An arginine flanked by two leucines stood out at the site on the target, a phage tail assembly protein from Comamonas. The binder was an antibody Fv, with its heavy chain (HC) and light chain (LC) each numbered sequentially. All structures and outcomes here came from computation, and no affinity was measured.

Target sequence: MSNKTVENNDNSKSVTLDTPLTLPSGTVITTVIVRKPSAGALRGLALSDLLRLQTDAIQTILPRVTEPMIVKQEVQNLDPADLVQLGTAVSSFLLPKADRADFQSE

Starting design: VH: QVQLKQSGPGLVQPSQSLSITCTVSGFSLTSYSVHWVRQSPGKGLEWLGVIMKSGFTFYNTPFTSRLSINKDNSKSQVFFKMNSLQSNDTAIYYCARMVLRRKGQDEYWGQGTLVTVSA VL: DILLTQSPVILSVSPGERVSFSCRASQSVGNAVHWYQQRTNGSPRLLIKYSSTLADGIPSRFSGSGSGTDFTLSINSVESEDIADYYCQQPNPLILTFGAGTKLELK

In the starting model, HC CDR-H2 ran from target S48, L51 and R52 to L95, P96, A98 and D99. CDR-H3 met target D102, F103 and E106, while LC CDR-L3 lay against target L51, R52, L53, L95 and F103.

## Round 1: HC 54

HC S54->N made the design far less likely to bind, by the model. The serine had rested on target P96 and hydrogen-bonded to D99 through its backbone and side chain. The variant had no reliable pose, so a poor fit of the longer amide beside D99 could only be inferred.

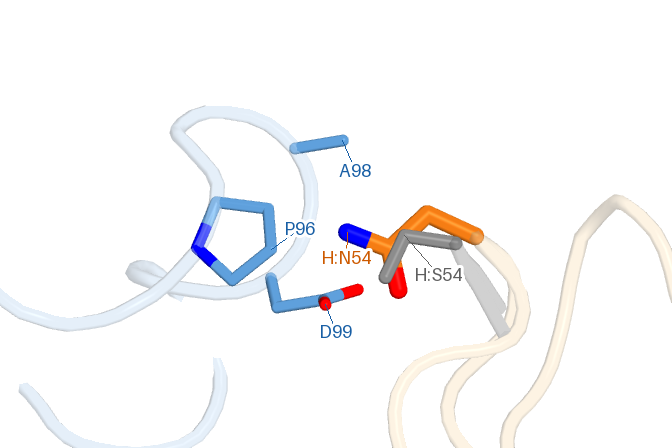
HC S54->N laid onto the earlier pose near target P96, A98 and D99, with the old side chain gray, the new one orange and target residues blue. Throughout, dashed lines are the polar contacts of just the one model drawn; a bond that most other predictions lack is treated as absent in the text.

## Round 2: HC 56 and 101

The model rated HC F56->I + HC R101->D less likely to bind. F56 had covered target L95 and P96, and R101 had touched target F103. No dependable pose emerged. Removing the ring or adding negative charge near the target's acidic tail could each have been responsible.

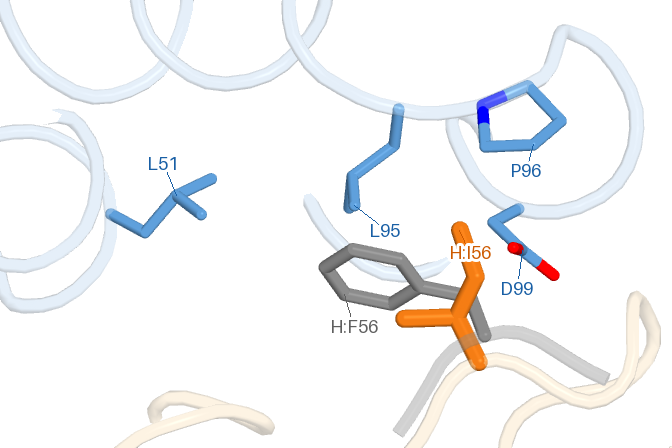
HC F56->I with target L51, L95, P96 and D99.

## Round 3: LC 30 and 92

LC G30->L + LC N92->V was more likely to bind, by the model, and became the running best. The glycine had made no lasting contact, whereas leucine settled on target V84 and Q85. Position 92 only grazed the target before and after. New nonpolar packing plausibly outweighed the loss of the HC R102 salt bridge to target D102 and the HC K53 hydrogen bond to target A98, although neither mutation was tested alone.

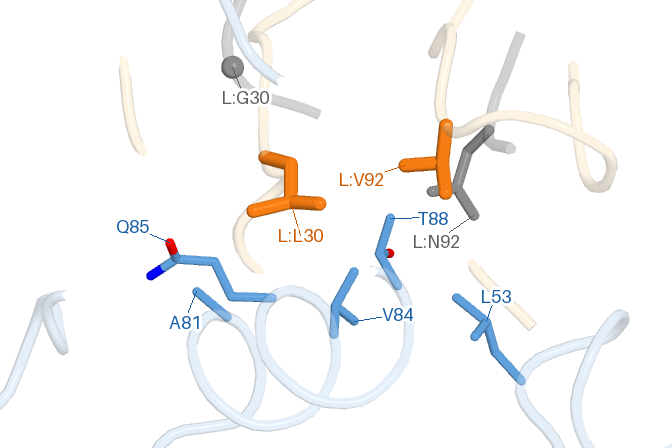
LC G30->L + LC N92->V with target L53, A81, V84, Q85 and T88.

## Round 4: LC 30 and 95

With LC L30->T + LC I95->Y, the predicted likelihood of binding fell. The shorter threonine touched target A81 and V84 but no longer Q85, and the tyrosine kept target R52 but lost L53. HC F58 and Y59 also released R52. Poorer coverage of these patches may have outweighed the contacts that HC K53 and R102 gained.

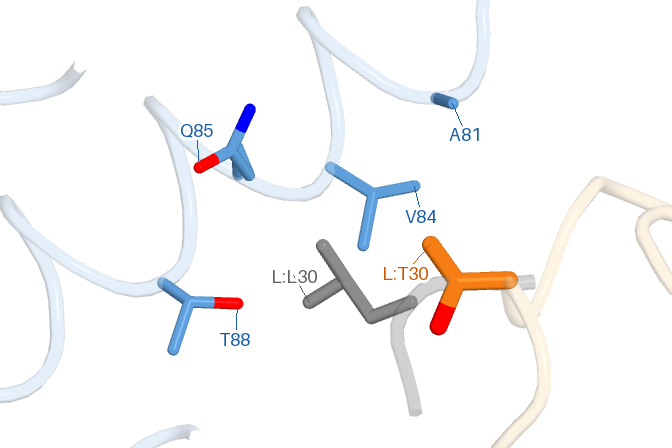
LC L30->T with target A81, V84, Q85 and T88.

## Round 5: HC 59

HC Y59->D left the design less likely to bind in the model. The backbone hydrogen bond to target R52 survived, while HC F58 gained target S48 and HC M52 lost target D102. These small changes did not explain the result.

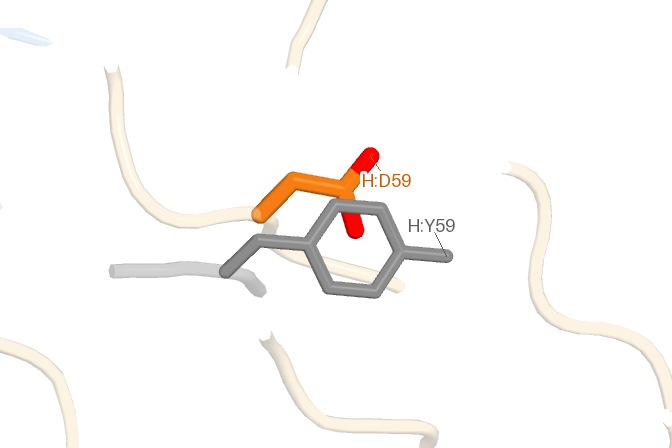
HC Y59->D, with no target residue close enough to be drawn.

## Round 6: HC 58 and LC 28

For HC F58->G + LC S28->P, the model judged binding less likely. The phenylalanine had lain against target L51 and R52, and glycine offered nothing in its place. The proline sat on target P80 and A81, where serine had only brushed A81. Loss of the ring was the more plausible cause, but the pair was not separated.

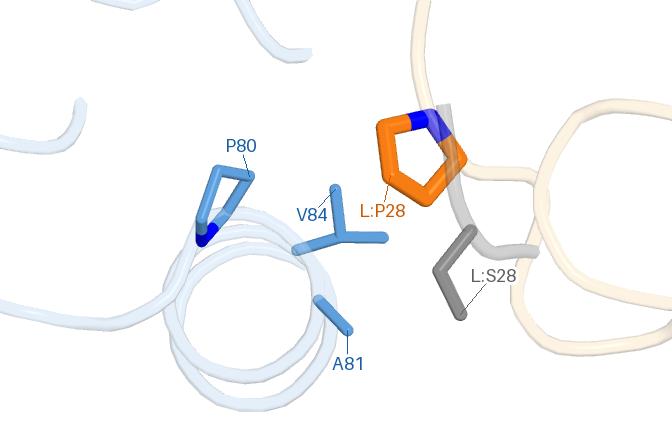
LC S28->P with target P80, A81 and V84.

## Round 7: HC 56

HC F56->V sharply reduced the modelled likelihood of binding. The variant could not be placed with confidence. Valine is nonpolar but probably too short to span target L95 and P96 as the ring had, a reading consistent with round 2.

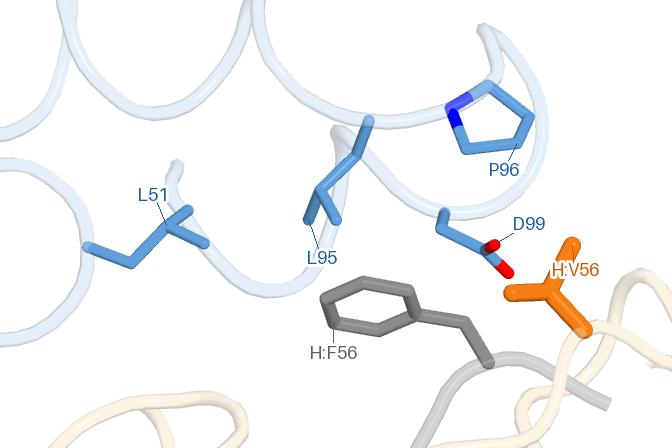
HC F56->V with target L51, L95, P96 and D99.

## Round 8: HC 54

After HC S54->I, the design was about as likely to bind as the running best, by the model, and the mutation was not kept. Isoleucine lacks the hydroxyl that had bonded to target D99, and it touched target R100 in a different pose. The tie therefore did not show that the original arrangement tolerated a larger residue.

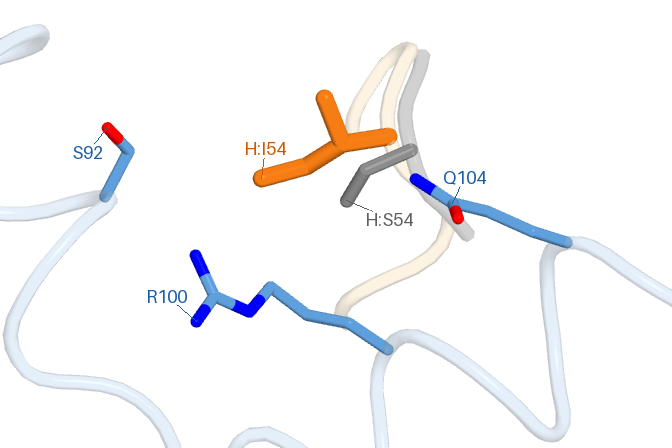
HC S54->I, with the old binder laid onto the new pose, near target S92, R100 and Q104.

## Round 9: HC 100 and 103

Binding became more likely, by the model, with HC L100->T + HC K103->N, and both were carried forward. Threonine kept the leucine's contact with target D102, and its small polar side chain may have suited that acidic neighbour better. Neither residue at HC 103 held a stable contact. Elsewhere, hydrogen bonds formed from the HC K53 backbone to target D99 and from LC N31 to target D18, and LC V92 closed on target V84, so the benefit may have been indirect.

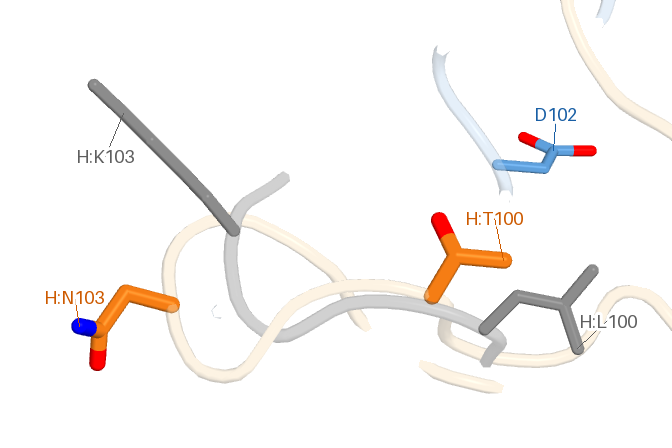
HC L100->T + HC K103->N with target D102.

## Round 10: HC 54 and LC 95

HC S54->N + LC I95->L was predicted to be much less likely to bind. The serine had engaged target P96 and D99, and the isoleucine target R52 and L53, but the variant gave no trustworthy pose. Asparagine alone had done similar harm in round 1, so little could be concluded about the leucine.

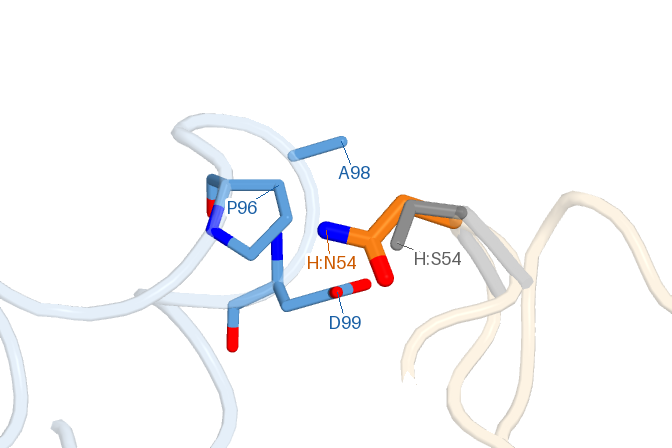
HC S54->N laid onto the earlier pose near target P96, A98 and D99.

## Round 11: HC 53 and LC 28

The model found HC K53->M + LC S28->Y about equally likely to bind, and the running best stood. Methionine traded packing on target A98 for D99 and kept the backbone hydrogen bond to D99, which needs no particular side chain. Tyrosine lost the serine's contacts with target P80 and A81 and only skimmed V84. A new salt bridge from HC R101 to target D102 may have offset that loss.

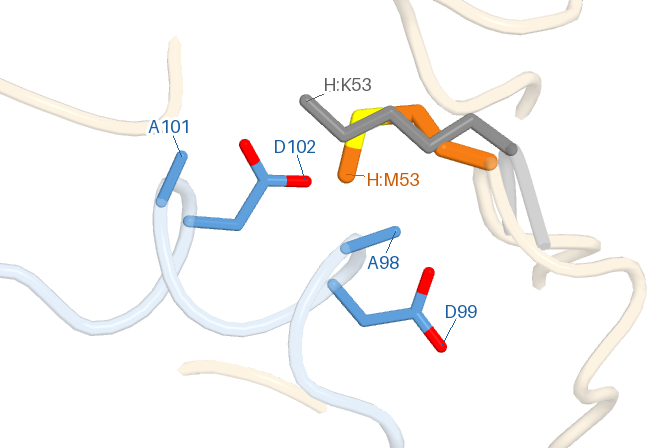
HC K53->M with target A98, D99, A101 and D102.

## Round 12: LC 93

LC P93->S raised the predicted likelihood of binding and gave a new running best. The proline had touched target F103, whereas serine lay against target R52 in a shifted pose. HC M52 took up target F103, HC F58 reached target L95, and HC R101 met target S105. HC S33 lost its hydrogen bond to target D102, and HC K53 its contacts with target A98 and D99. Removing the rigid ring may have let CDR-L3 seat differently.

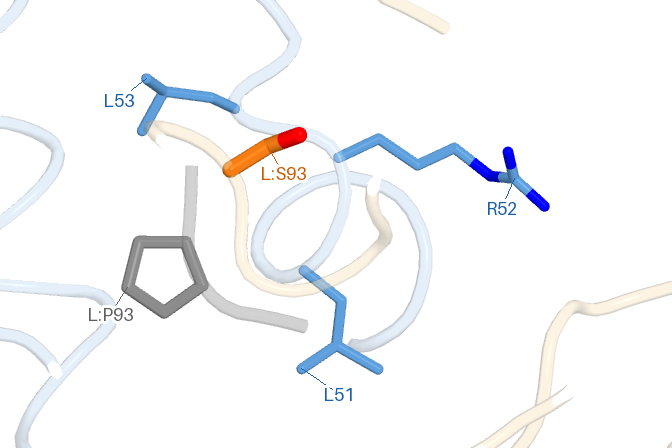
LC P93->S, with the old binder laid onto the new pose, near target L51, R52 and L53.

## Round 13: HC 56 and LC 93

By the model, HC F56->T + LC S93->F was far less likely to bind. Threonine gave up target L95 and scarcely reached P96 and D99, while the new phenylalanine touched target L53 instead of R52. The pose moved, breaking hydrogen bonds from LC Q27 and LC L94 to the target backbone at L53 and L51. Crowding at LC 93 was possible, but shortening HC 56 had already been costly on its own.

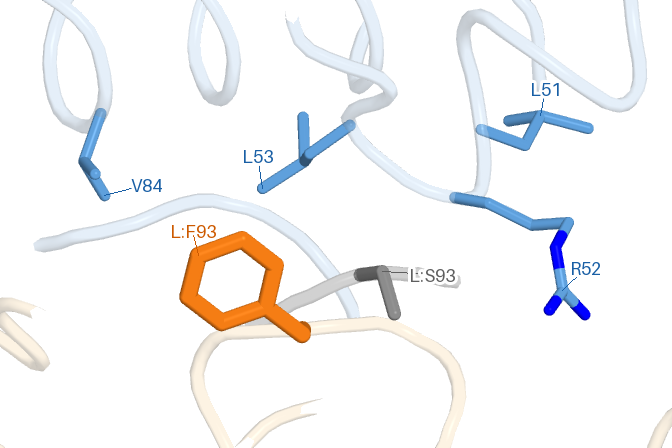
LC S93->F with target L51, R52, L53 and V84.

## Round 14: LC 93 and 94

LC S93->A + LC L94->A lowered the modelled chance of binding. A93 kept target R52 and added L53. A94 retained the backbone hydrogen bond with target L51 and the packing on L51 and F103, but fell short of S91 and L95. The leucine had probably filled a largely nonpolar hollow that a methyl group could not.

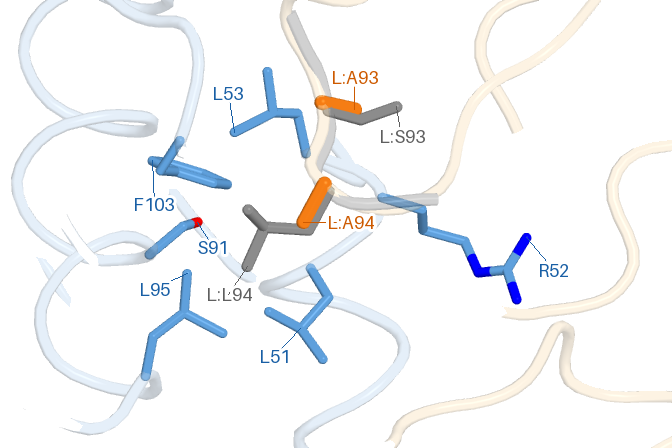
LC S93->A + LC L94->A with target L51, R52, L53, S91, L95 and F103.

## Round 15: LC 28 and 93

The model considered LC S28->N + LC S93->A more likely to bind, and both mutations were retained. Asparagine extended the contact from target P80 to A81. Alanine again added target L53 to R52, and LC V92 also came to rest on L53, suggesting a snugger nonpolar fit. Credit could not be divided, but the result pointed to LC L94->A as the liability in round 14.

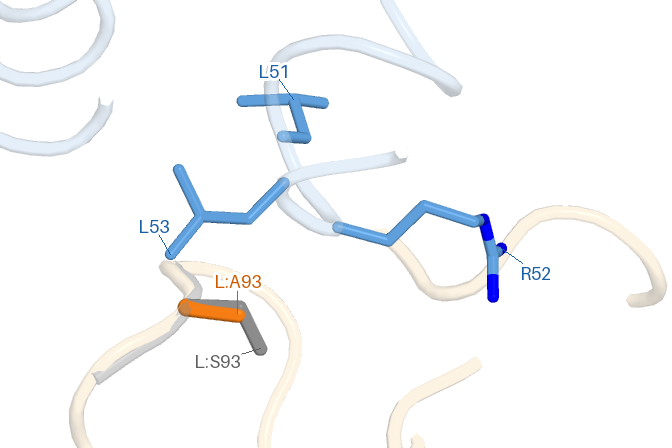
LC S93->A with target L51, R52 and L53.

## Round 16: HC 52 and 101

HC M52->N + HC R101->K made binding far less likely in the model. Methionine had lain on target D99 and F103, while arginine had contacted target D102 and E106 and shared a backbone hydrogen bond with D102. The pose was too uncertain to interpret. Lysine preserved the charge, so losing nonpolar cover of F103 was a reasonable but untested explanation.

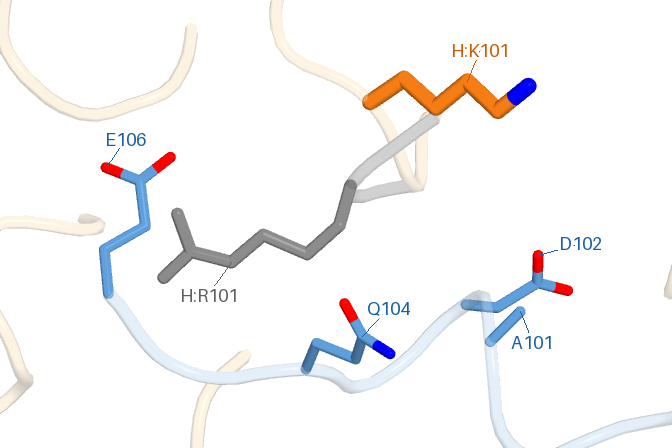
HC R101->K laid onto the earlier pose near target A101, D102, Q104 and E106.

## Final design and site preferences

The best design came from round 15 and carried HC L100->T + HC K103->N + LC S28->N + LC G30->L + LC N92->V + LC P93->A. By the model, it was far more likely to bind than the starting design, and its interface was predicted with confidence.

Final design: VH: QVQLKQSGPGLVQPSQSLSITCTVSGFSLTSYSVHWVRQSPGKGLEWLGVIMKSGFTFYNTPFTSRLSINKDNSKSQVFFKMNSLQSNDTAIYYCARMVTRRNGQDEYWGQGTLVTVSA VL: DILLTQSPVILSVSPGERVSFSCRASQNVLNAVHWYQQRTNGSPRLLIKYSSTLADGIPSRFSGSGSGTDFTLSINSVESEDIADYYCQQPVALILTFGAGTKLELK

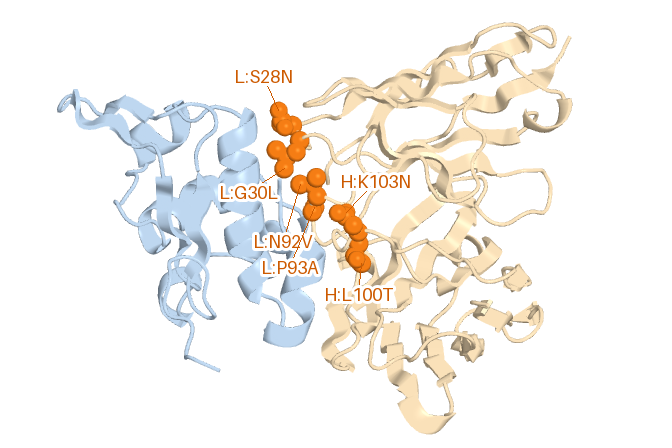
The final complex, with the target pale blue, the binder pale orange and side chains that differ from the start as orange spheres.

The predictions favored large nonpolar side chains over target L51, L95, P96 and F103, supplied by HC M52, F56 and F58 and LC L94. Evidence was clearest for HC F56 and more indirect for the others. Leucine at LC 30 suited target A81, V84 and Q85, while a small residue other than proline at LC 93 fitted beside target R52 and L53.

Polar groups framed this core. HC S54 hydrogen-bonded to target D99, and HC T100, R101 and R102 met target D102, the last through a salt bridge. Target R52 was held by hydrogen bonds from HC N60 and T61, a salt bridge from LC D1 and packing from LC I95. LC Q27, L94 and I95 bonded to the target backbone at L53 and L51.

The predictions argued against asparagine at HC 54, valine at HC 56 and aspartate at HC 59. On the weaker evidence of paired mutations, they also discouraged shrinking HC 52, HC 58, LC 30 or LC 94, and placing a bulky ring at LC 93.